# Shaping a minibinder against a DUF1491 family protein

The target is a DUF1491 family protein from Alphaproteobacteria: MGLTTSFWLDALKWRAESAFAALYVIRRGDETAGAVLVKVVKPSGECVLYVPQRDETGERLWVVWKTAADEAEIDAYCERRAEDDPDLWIIAIEDREGRHFLEEPVEEV

The starting design is a helical binder of 72 residues: QSLEEMLADALFALKGNLRQLQALLEEASDPSIRAEIQEVIAEAERRIANGGYSPAVAMEFFERYQRLDALV

Predicted structure:
Amino acid sequence: MGLTTSFWLDALKWRAESAFAALYVIRRGDETAGAVLVKVVKPSGECVLYVPQRDETGERLWVVWKTAADEAEIDAYCERRAEDDPDLWIIAIEDREGRHFLEEPVEEV
Amino acid sequence: QSLEEMLADALFALKGNLRQLQALLEEASDPSIRAEIQEVIAEAERRIANGGYSPAVAMEFFERYQRLDALV
């Protein structure tokens, strides 16, 4: 059995909180295999949503959803995804530097 | 870093701690733990409303959140 979503999220939370970033669950999904959306908020109000994709080898990578989207657009997208996927997790990280704390590849804008 | 920037950062952190506490309350079932979380939420809300925050206050609320999180 591979890494569960809940265990992976606990590790993410530990990394964020060790850097004094606030991580909280907006919506709980499936603890074993639920997909995760990660919203990161800066003091400026700037907001970025990281969405999981698969690379050519089937490994997870993270991409920014809709470059320059504002928080209202991001939240509306997350709500639509949650309506279509009961297993989906939605996580917020609030950090002064806008760090995401993801350890898998992240596609840069 | 200016005083204005430092206070804005502290407010940002305190609001994040507030959202963490609100999410934690949804997880907690023990009535005494729930009551304690609600008291800390109310204090954070008062400090936000009244400007009673600083970097030290934000750190205090972060630590109070972590202690409560460990009980839930």
């Amino acid at each position: 059995m591979g890494l569960t979503t809940s265990f992976w999220l606990d590790a993410l939370k530990w990394r964020a909180e060790s850097a004094f970033a606030a991580l909280y669950v907006i919506r709980r999904g499936d603890e074993t295999a639920g997909a995760v959306l990660v919203k990161v908020v800066k003091p400026s109000g700037e907001c970025v949503l990281y969405v999981p994709q698969r690379d050519e080898t089937g490994e997870r990578l993270w991409v920014v959803w809709k470059t320059a989207a504002d928080e209202a657009e991001i939240d509306a997208y997350c709500e639509r995804r949650a309506e279509d996927d009961p297993d989906l997790w939605i996580i917020a990280i609030e950090d002064r530097e806008g760090r995401h704390f993801l350890e898998e590849p992240v596609e840069e804008v | 870093q200016s005083l204005e920037e430092m206070l804005a950062d502290a407010l940002f952190a305190l609001k994040g701690n507030l959202r963490q506490l609100q999410a934690l309350l949804e997880e907690a079932s023990d009535p005494s733990i729930r009551a304690e979380i609600q008291e800390v939420i109310a204090e954070a809300e008062r400090r936000i409303a009244n400007g009673g925050y600083s970097p030290a206050v934000a750190m205090e609320f972060f630590e109070r959140y972590q202690r409560l999180d460990a009980l839930v």

The binder meets the target with two helices. Its first helix reaches the target's strand residues A22 to Y24, K42, E94 and D95, and loop residues R28, P43 and R96. Its third faces the target's helical K13 and E17 and the loop residue F20.

Nothing here is measured: all structures are computed, and each verdict on binding reflects how a structure predictor rates the interface. Each round mutates the best design so far, the incumbent, and is compared with it.

## F12S + R19E + Q20F + E27F

On the binder's first helix, F12 rests against target K42, P43, E94 and D95, and R19 pairs with E94 and hydrogen-bonds to Y24. Binder Q20 hydrogen-bonds to target E17 and the L23 backbone, while E27 pairs with R28. What happens when all four change?

Predicted binding is greatly reduced, and the model cannot place the binder reliably. A ring and two salt bridges are removed together, so no single mutation can be blamed.

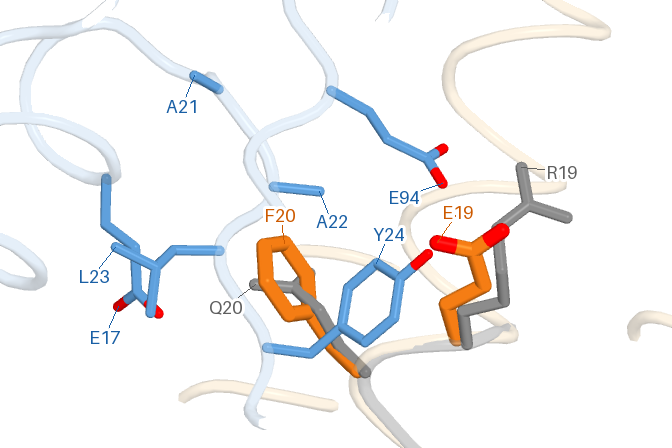
Q20F and R19E overlaid on the incumbent's pose near target E17, Y24 and E94, with old side chains gray, new ones orange and target residues blue. Dashes in these pictures mark polar contacts in a single prediction; the description keeps to bonds found in a majority of the models.

## A23S

Binder A23, on the first helix, only grazes target Y24 and V25. What does adding a hydroxyl do?

It improves predicted binding, and A23S is kept. The serine hydrogen-bonds to the backbone of target V25, probably satisfying an exposed polar group on the strand with little added bulk.

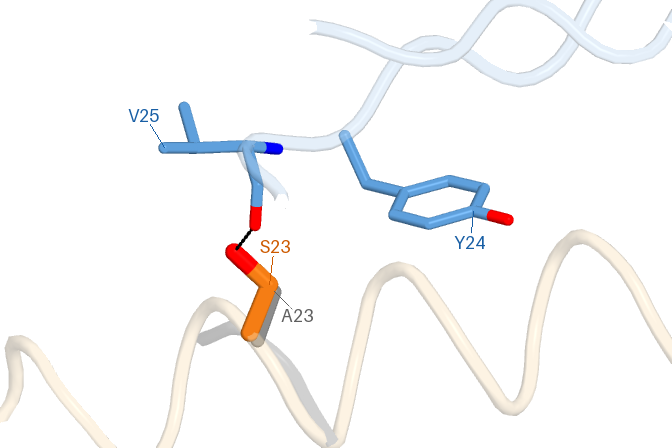
A23S beside target Y24 and V25.

## F12Q

Binder F12 lies among target K42, P43, E94, D95 and, in this incumbent, R96. How does glutamine fare with such polar neighbors?

Predicted binding is sharply reduced, with no dependable docking. Proline and the carbon stems of charged residues offer nonpolar surface, which a flat ring likely covers better than an amide.

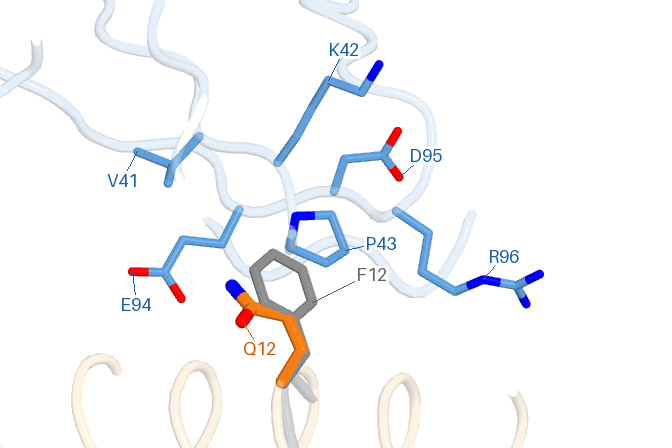
F12Q overlaid on the incumbent's pose, among target K42, P43 and E94 to R96.

## R19I + D69M

Binder R19 leans on target Y24 and pairs with E94. D69, on the third helix, pairs with target K13 but sits near the negative E17. What if both turn hydrophobic?

The pair greatly reduces predicted binding and leaves the placement uncertain. Neither replacement can form a salt bridge, though their separate costs are unknown.

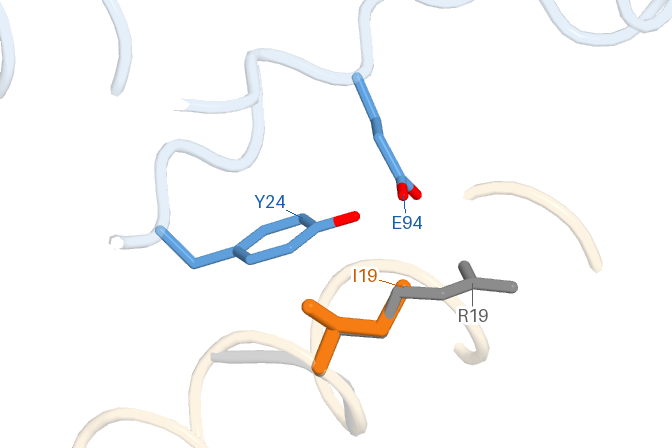
R19I overlaid on the incumbent's pose, by target Y24 and E94.

## F12K + R19V

Binder F12 and R19 both touch target E94, one with a ring and one with a charge. What comes of placing the positive charge at 12 and valine at 19?

Predicted binding is much reduced, and no trustworthy complex emerges. Lysine might pair with an acid, but it would also approach target K42 and R96, and valine lacks arginine's reach and charge.

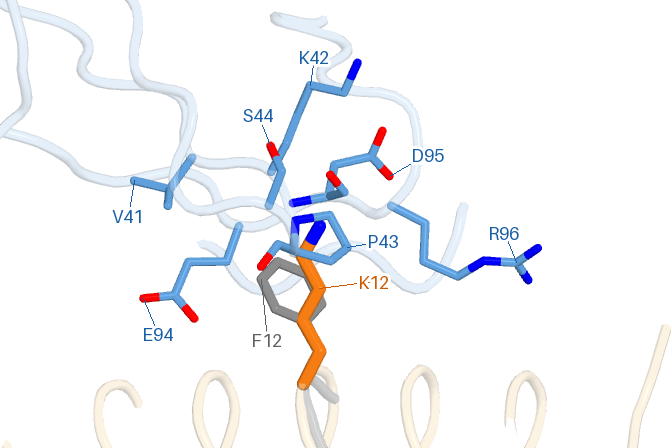
F12K overlaid on the incumbent's pose, near target K42, P43 and E94 to R96.

## R19Q

Binder R19 spans target Y24 and E94. How does a neutral side chain that can still hydrogen-bond perform?

This mutation alone reduces predicted binding severely, leaving the binding mode unresolved. Polarity seems insufficient: the position probably needs arginine's length and its attraction to E94.

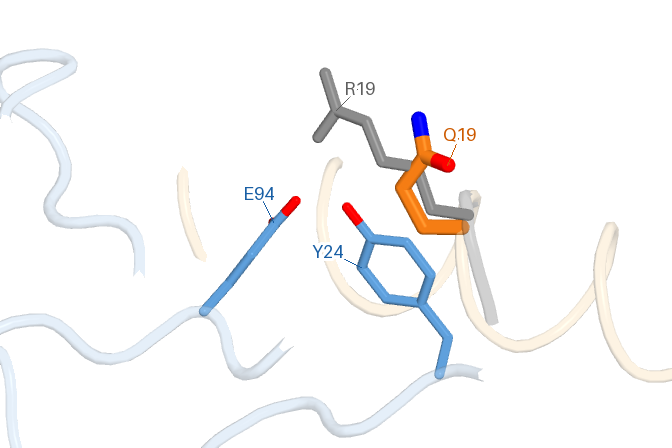
R19Q beside target Y24 and E94.

## D69E

Binder D69 forms a salt bridge with target K13, close to E17. What does one more methylene do?

Predicted binding is reduced, so aspartate stays. Glutamate keeps both the bridge and the acidic neighbor, but binder Y65 loses its hydrogen bond to K13. The longer acid may fit this polar cluster less neatly.

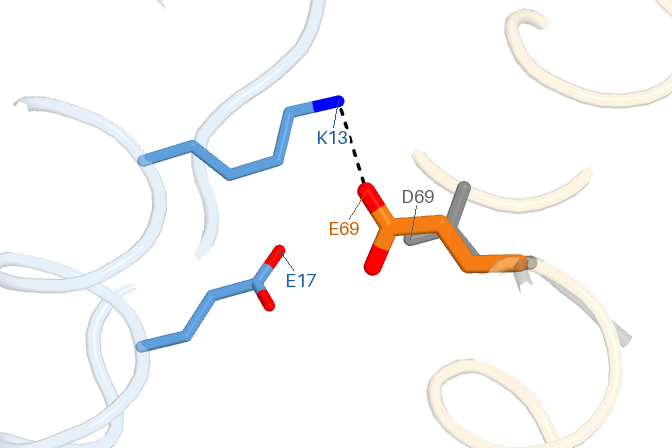
D69E beside target K13 and E17.

## Q1R + F12M

Binder Q1, at the chain's tip, brushes target R96, which also borders F12 along with K42, P43, E94 and D95. How do arginine and methionine fare?

Predicted binding is heavily reduced, without a credible docked arrangement. Methionine is hydrophobic but has no flat face, a plausible cause, although a new positive charge near R96 could contribute.

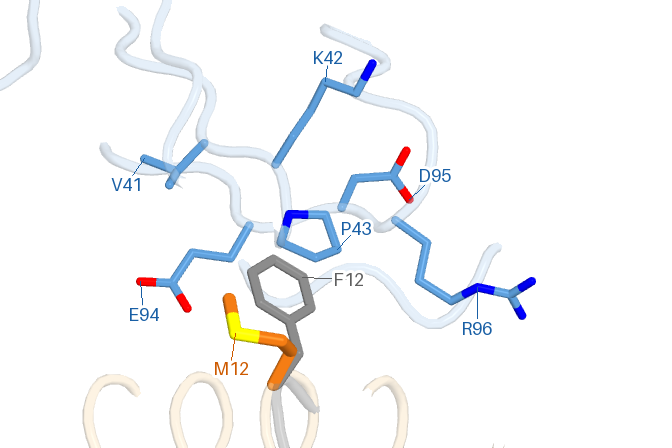
F12M overlaid on the incumbent's pose, among target K42, P43 and E94 to R96.

## Q20W + Q66A

Binder Q20 touches target A22 and Y24 and hydrogen-bonds to E17 and the L23 backbone. Q66, on the third helix, skims E17. What follows from enlarging one and trimming the other?

A large reduction in predicted binding follows, and the binder finds no convincing position. Tryptophan may be too bulky here, but it is not tested alone.

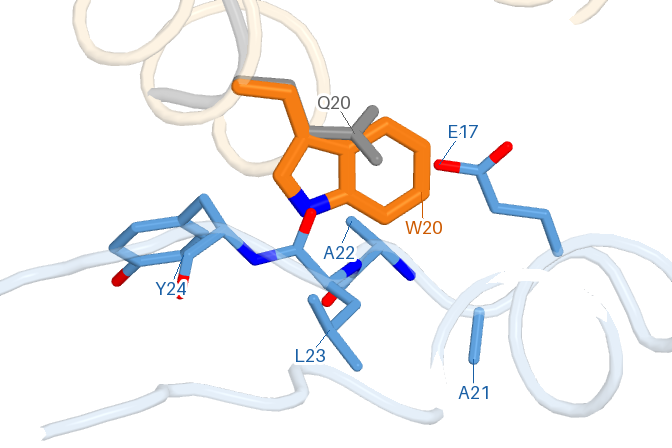
Q20W overlaid on the incumbent's pose, near target E17 and A21 to Y24.

## F12L

Binder F12 covers the target patch from K42 and P43 to E94, D95 and R96. How does leucine, a common substitute, compare?

Predicted binding is again drastically reduced, and the docking becomes unreliable. As this is the only mutation, hydrophobicity alone appears inadequate. The ring's size and shape likely matter.

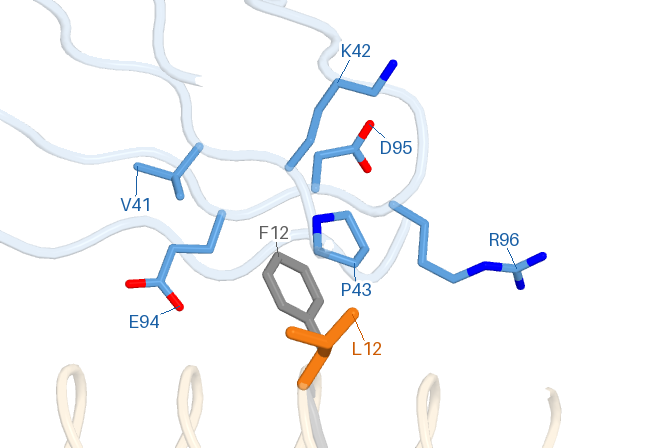
F12L overlaid on the incumbent's pose, among target K42, P43 and E94 to R96.

## Q20M + Q66R

Binder Q20 hydrogen-bonds to target E17 and the L23 backbone, while Q66 scarcely reaches E17. What do methionine and arginine make of these positions?

Together they improve predicted binding and join the incumbent. M20 gives up the hydrogen bonds and settles against target A22, while R66 forms a salt bridge with E17. Binder Y65 gains packing against E17, and S23 loses its bond to V25. The new charge pair and nonpolar contacts may outweigh the losses, but the credit cannot be divided.

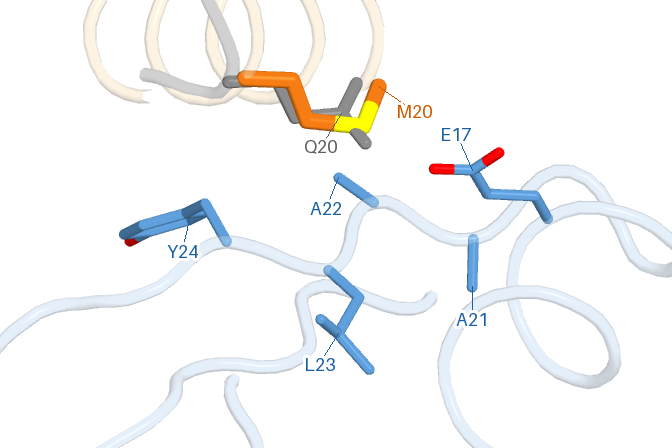
Q20M near target E17 and A21 to Y24.

## F12Y + R66K

Binder F12 sits against target P43 and its charged neighbors, and R66 pairs with E17. What do two conservative swaps do?

Predicted binding is reduced by a wide margin, with no secure placement. Tyrosine's hydroxyl may not fit, or the shorter lysine may serve E17 poorly; this round cannot separate the two.

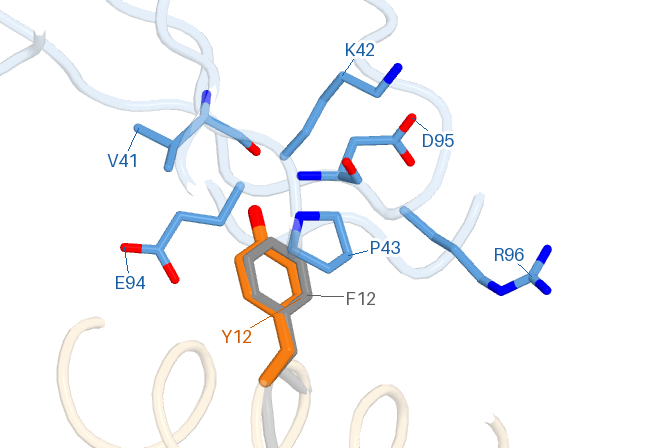
F12Y overlaid on the incumbent's pose, among target K42, P43 and E94 to R96.

## A13M + E27D + M59W + F62W

Binder A13 has no lasting contact with the target, and E27 pairs with R28. On the third helix, M59 and F62 both touch target F20, and F62 also meets E17. What happens with a shorter acid and three larger side chains?

Predicted binding is improved, and all four carry forward. Both tryptophans lie against target F20, with W62 keeping E17 and adding A21. D27 retains the salt bridge, while M13 still has no regular partner. Broader rings may cover the F20 loop better, though no mutation is isolated.

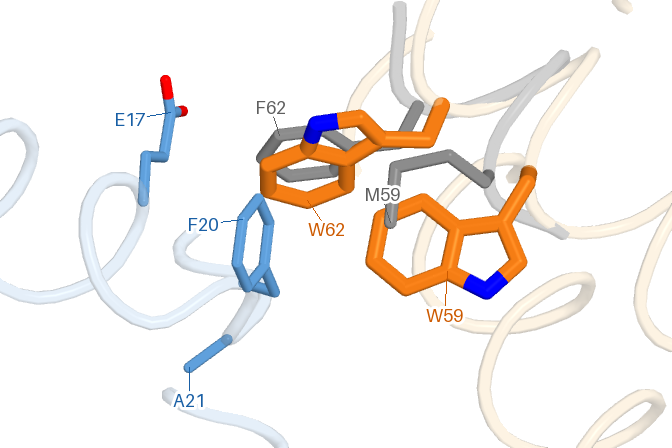
F62W and M59W around target E17, F20 and A21.

## G16A

Binder G16, on the first helix, lightly touches target A22 and E94. Alanine usually suits helices, but what does its methyl do here?

It reduces predicted binding, and glycine stays. A16 presses against target E94, while binder D9 loses contact with R96. The methyl may act as a wedge where the helix needs to lie close.

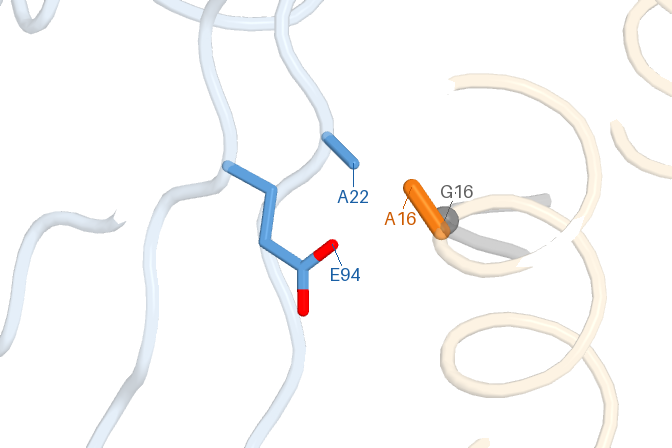
G16A beside target A22 and E94.

## F12Y + R19Y + W62F + D69N

Binder F12 occupies the target's P43 patch, R19 pairs with E94, W62 covers E17, F20 and A21, and D69 pairs with K13. How does the complex respond to changing all four?

Predicted binding is strongly reduced, and the binder docks differently. Y12 now meets target A35, R81 and L88, while Y19 meets Y77, R81 and D84. F62 and N69 both reach target V109. With two salt bridges gone, too little may remain to specify the original site.

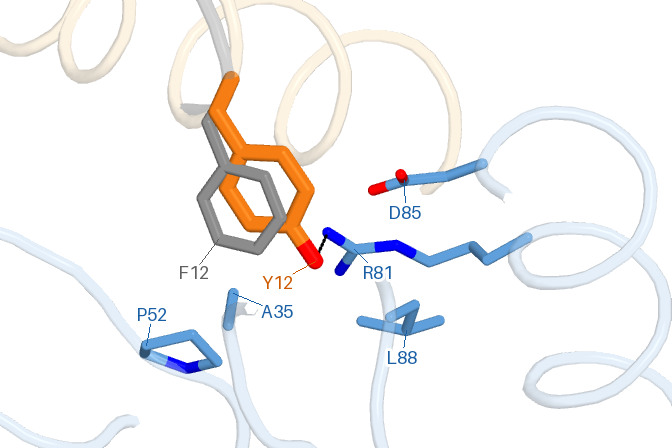
F12Y near target A35, R81 and L88, with the incumbent overlaid on the variant's pose.

## D69E, with W59 and W62 present

Binder D69 still pairs with target K13 near E17, but its helix now carries two tryptophans and R66. What does glutamate do in this setting?

Once more, predicted binding is reduced. E69 has the same partners, and no loss elsewhere accompanies it, so the contacts do not explain the preference for aspartate.

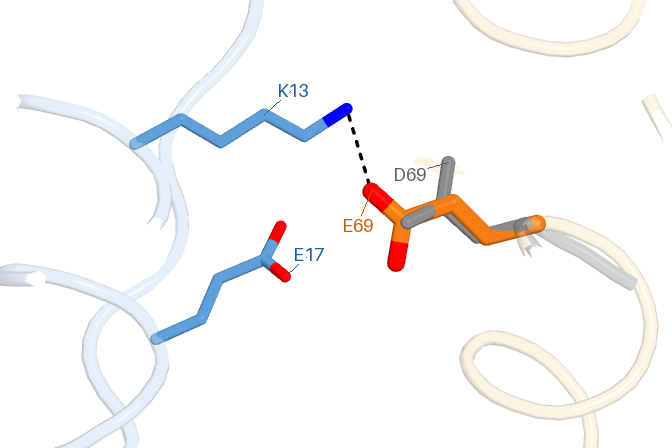
D69E beside target K13 and E17.

## L3R + M20Q + D27E + Q38E

Binder L3 and Q38, on the first and second helices, make no consistent target contact. M20 touches target A22, and D27 pairs with R28. What results from charging the first two and reverting the others?

Predicted binding is greatly reduced, and the binder slips from its position. Q20 only brushes target F20, A21, A22 and R96, while R3, E27 and E38 have no stable partners. Since Q20 and E27 work in earlier designs, the cause may lie in their changed surroundings or the added charges.

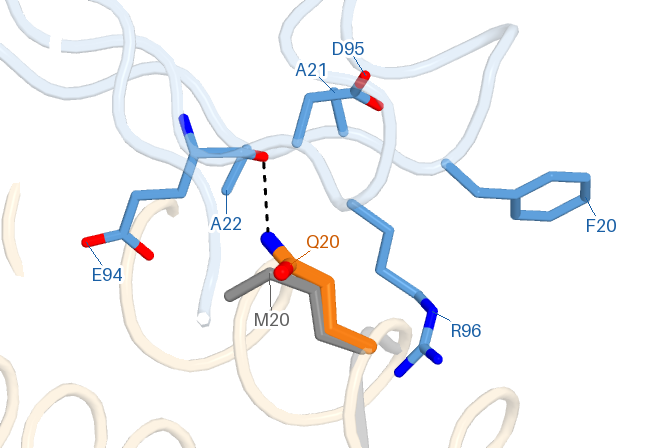
M20Q near target F20 to A22 and E94 to R96, with the incumbent overlaid on the variant's pose.

## What this target wants

The best design combines A13M, Q20M, A23S, E27D, M59W, F62W and Q66R: QSLEEMLADALFMLKGNLRMLQSLLEDASDPSIRAEIQEVIAEAERRIANGGYSPAVAWEFWERYRRLDALV

Its interface is modelled with confidence, and predicted binding is greatly improved over the start.

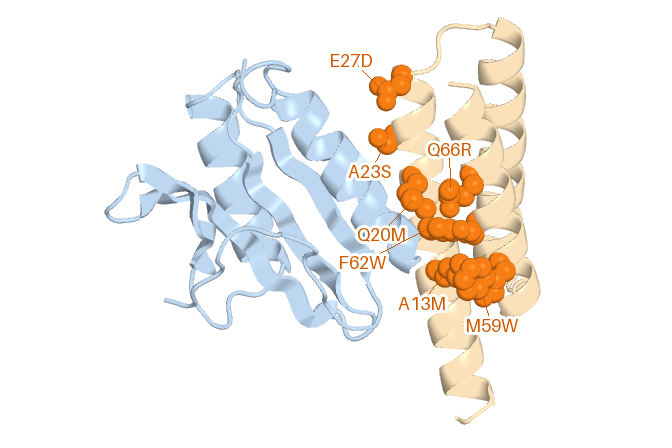
The final complex, with the target pale blue, the binder pale orange and side chains that differ from the start as orange spheres.

On the binder's first helix, the predictions favor phenylalanine at 12 against the target's P43 patch and arginine at 19 between Y24 and E94. Every variant altering either fares far worse, including single mutations. They also favor glycine at 16 and serine at 23, whose bond to the target's V25 backbone is present again in the final model. Binder M20 against A22 and D27 against R28 complete this face, though both arrive with other mutations.

On the third helix, the favored arrangement has tryptophans at 59 and 62 over target F20, Y65 hydrogen-bonding to K13 and E17, and aspartate at 69 pairing with K13. Binder R66 comes with an improvement, but its bridge to E17 is not among the final contacts, so its role is less certain.

The predictions argue against replacing the ring at 12, removing the charge at 19, filling the space at 16 or lengthening the acid at 69, and they give no support to an aromatic residue at 20.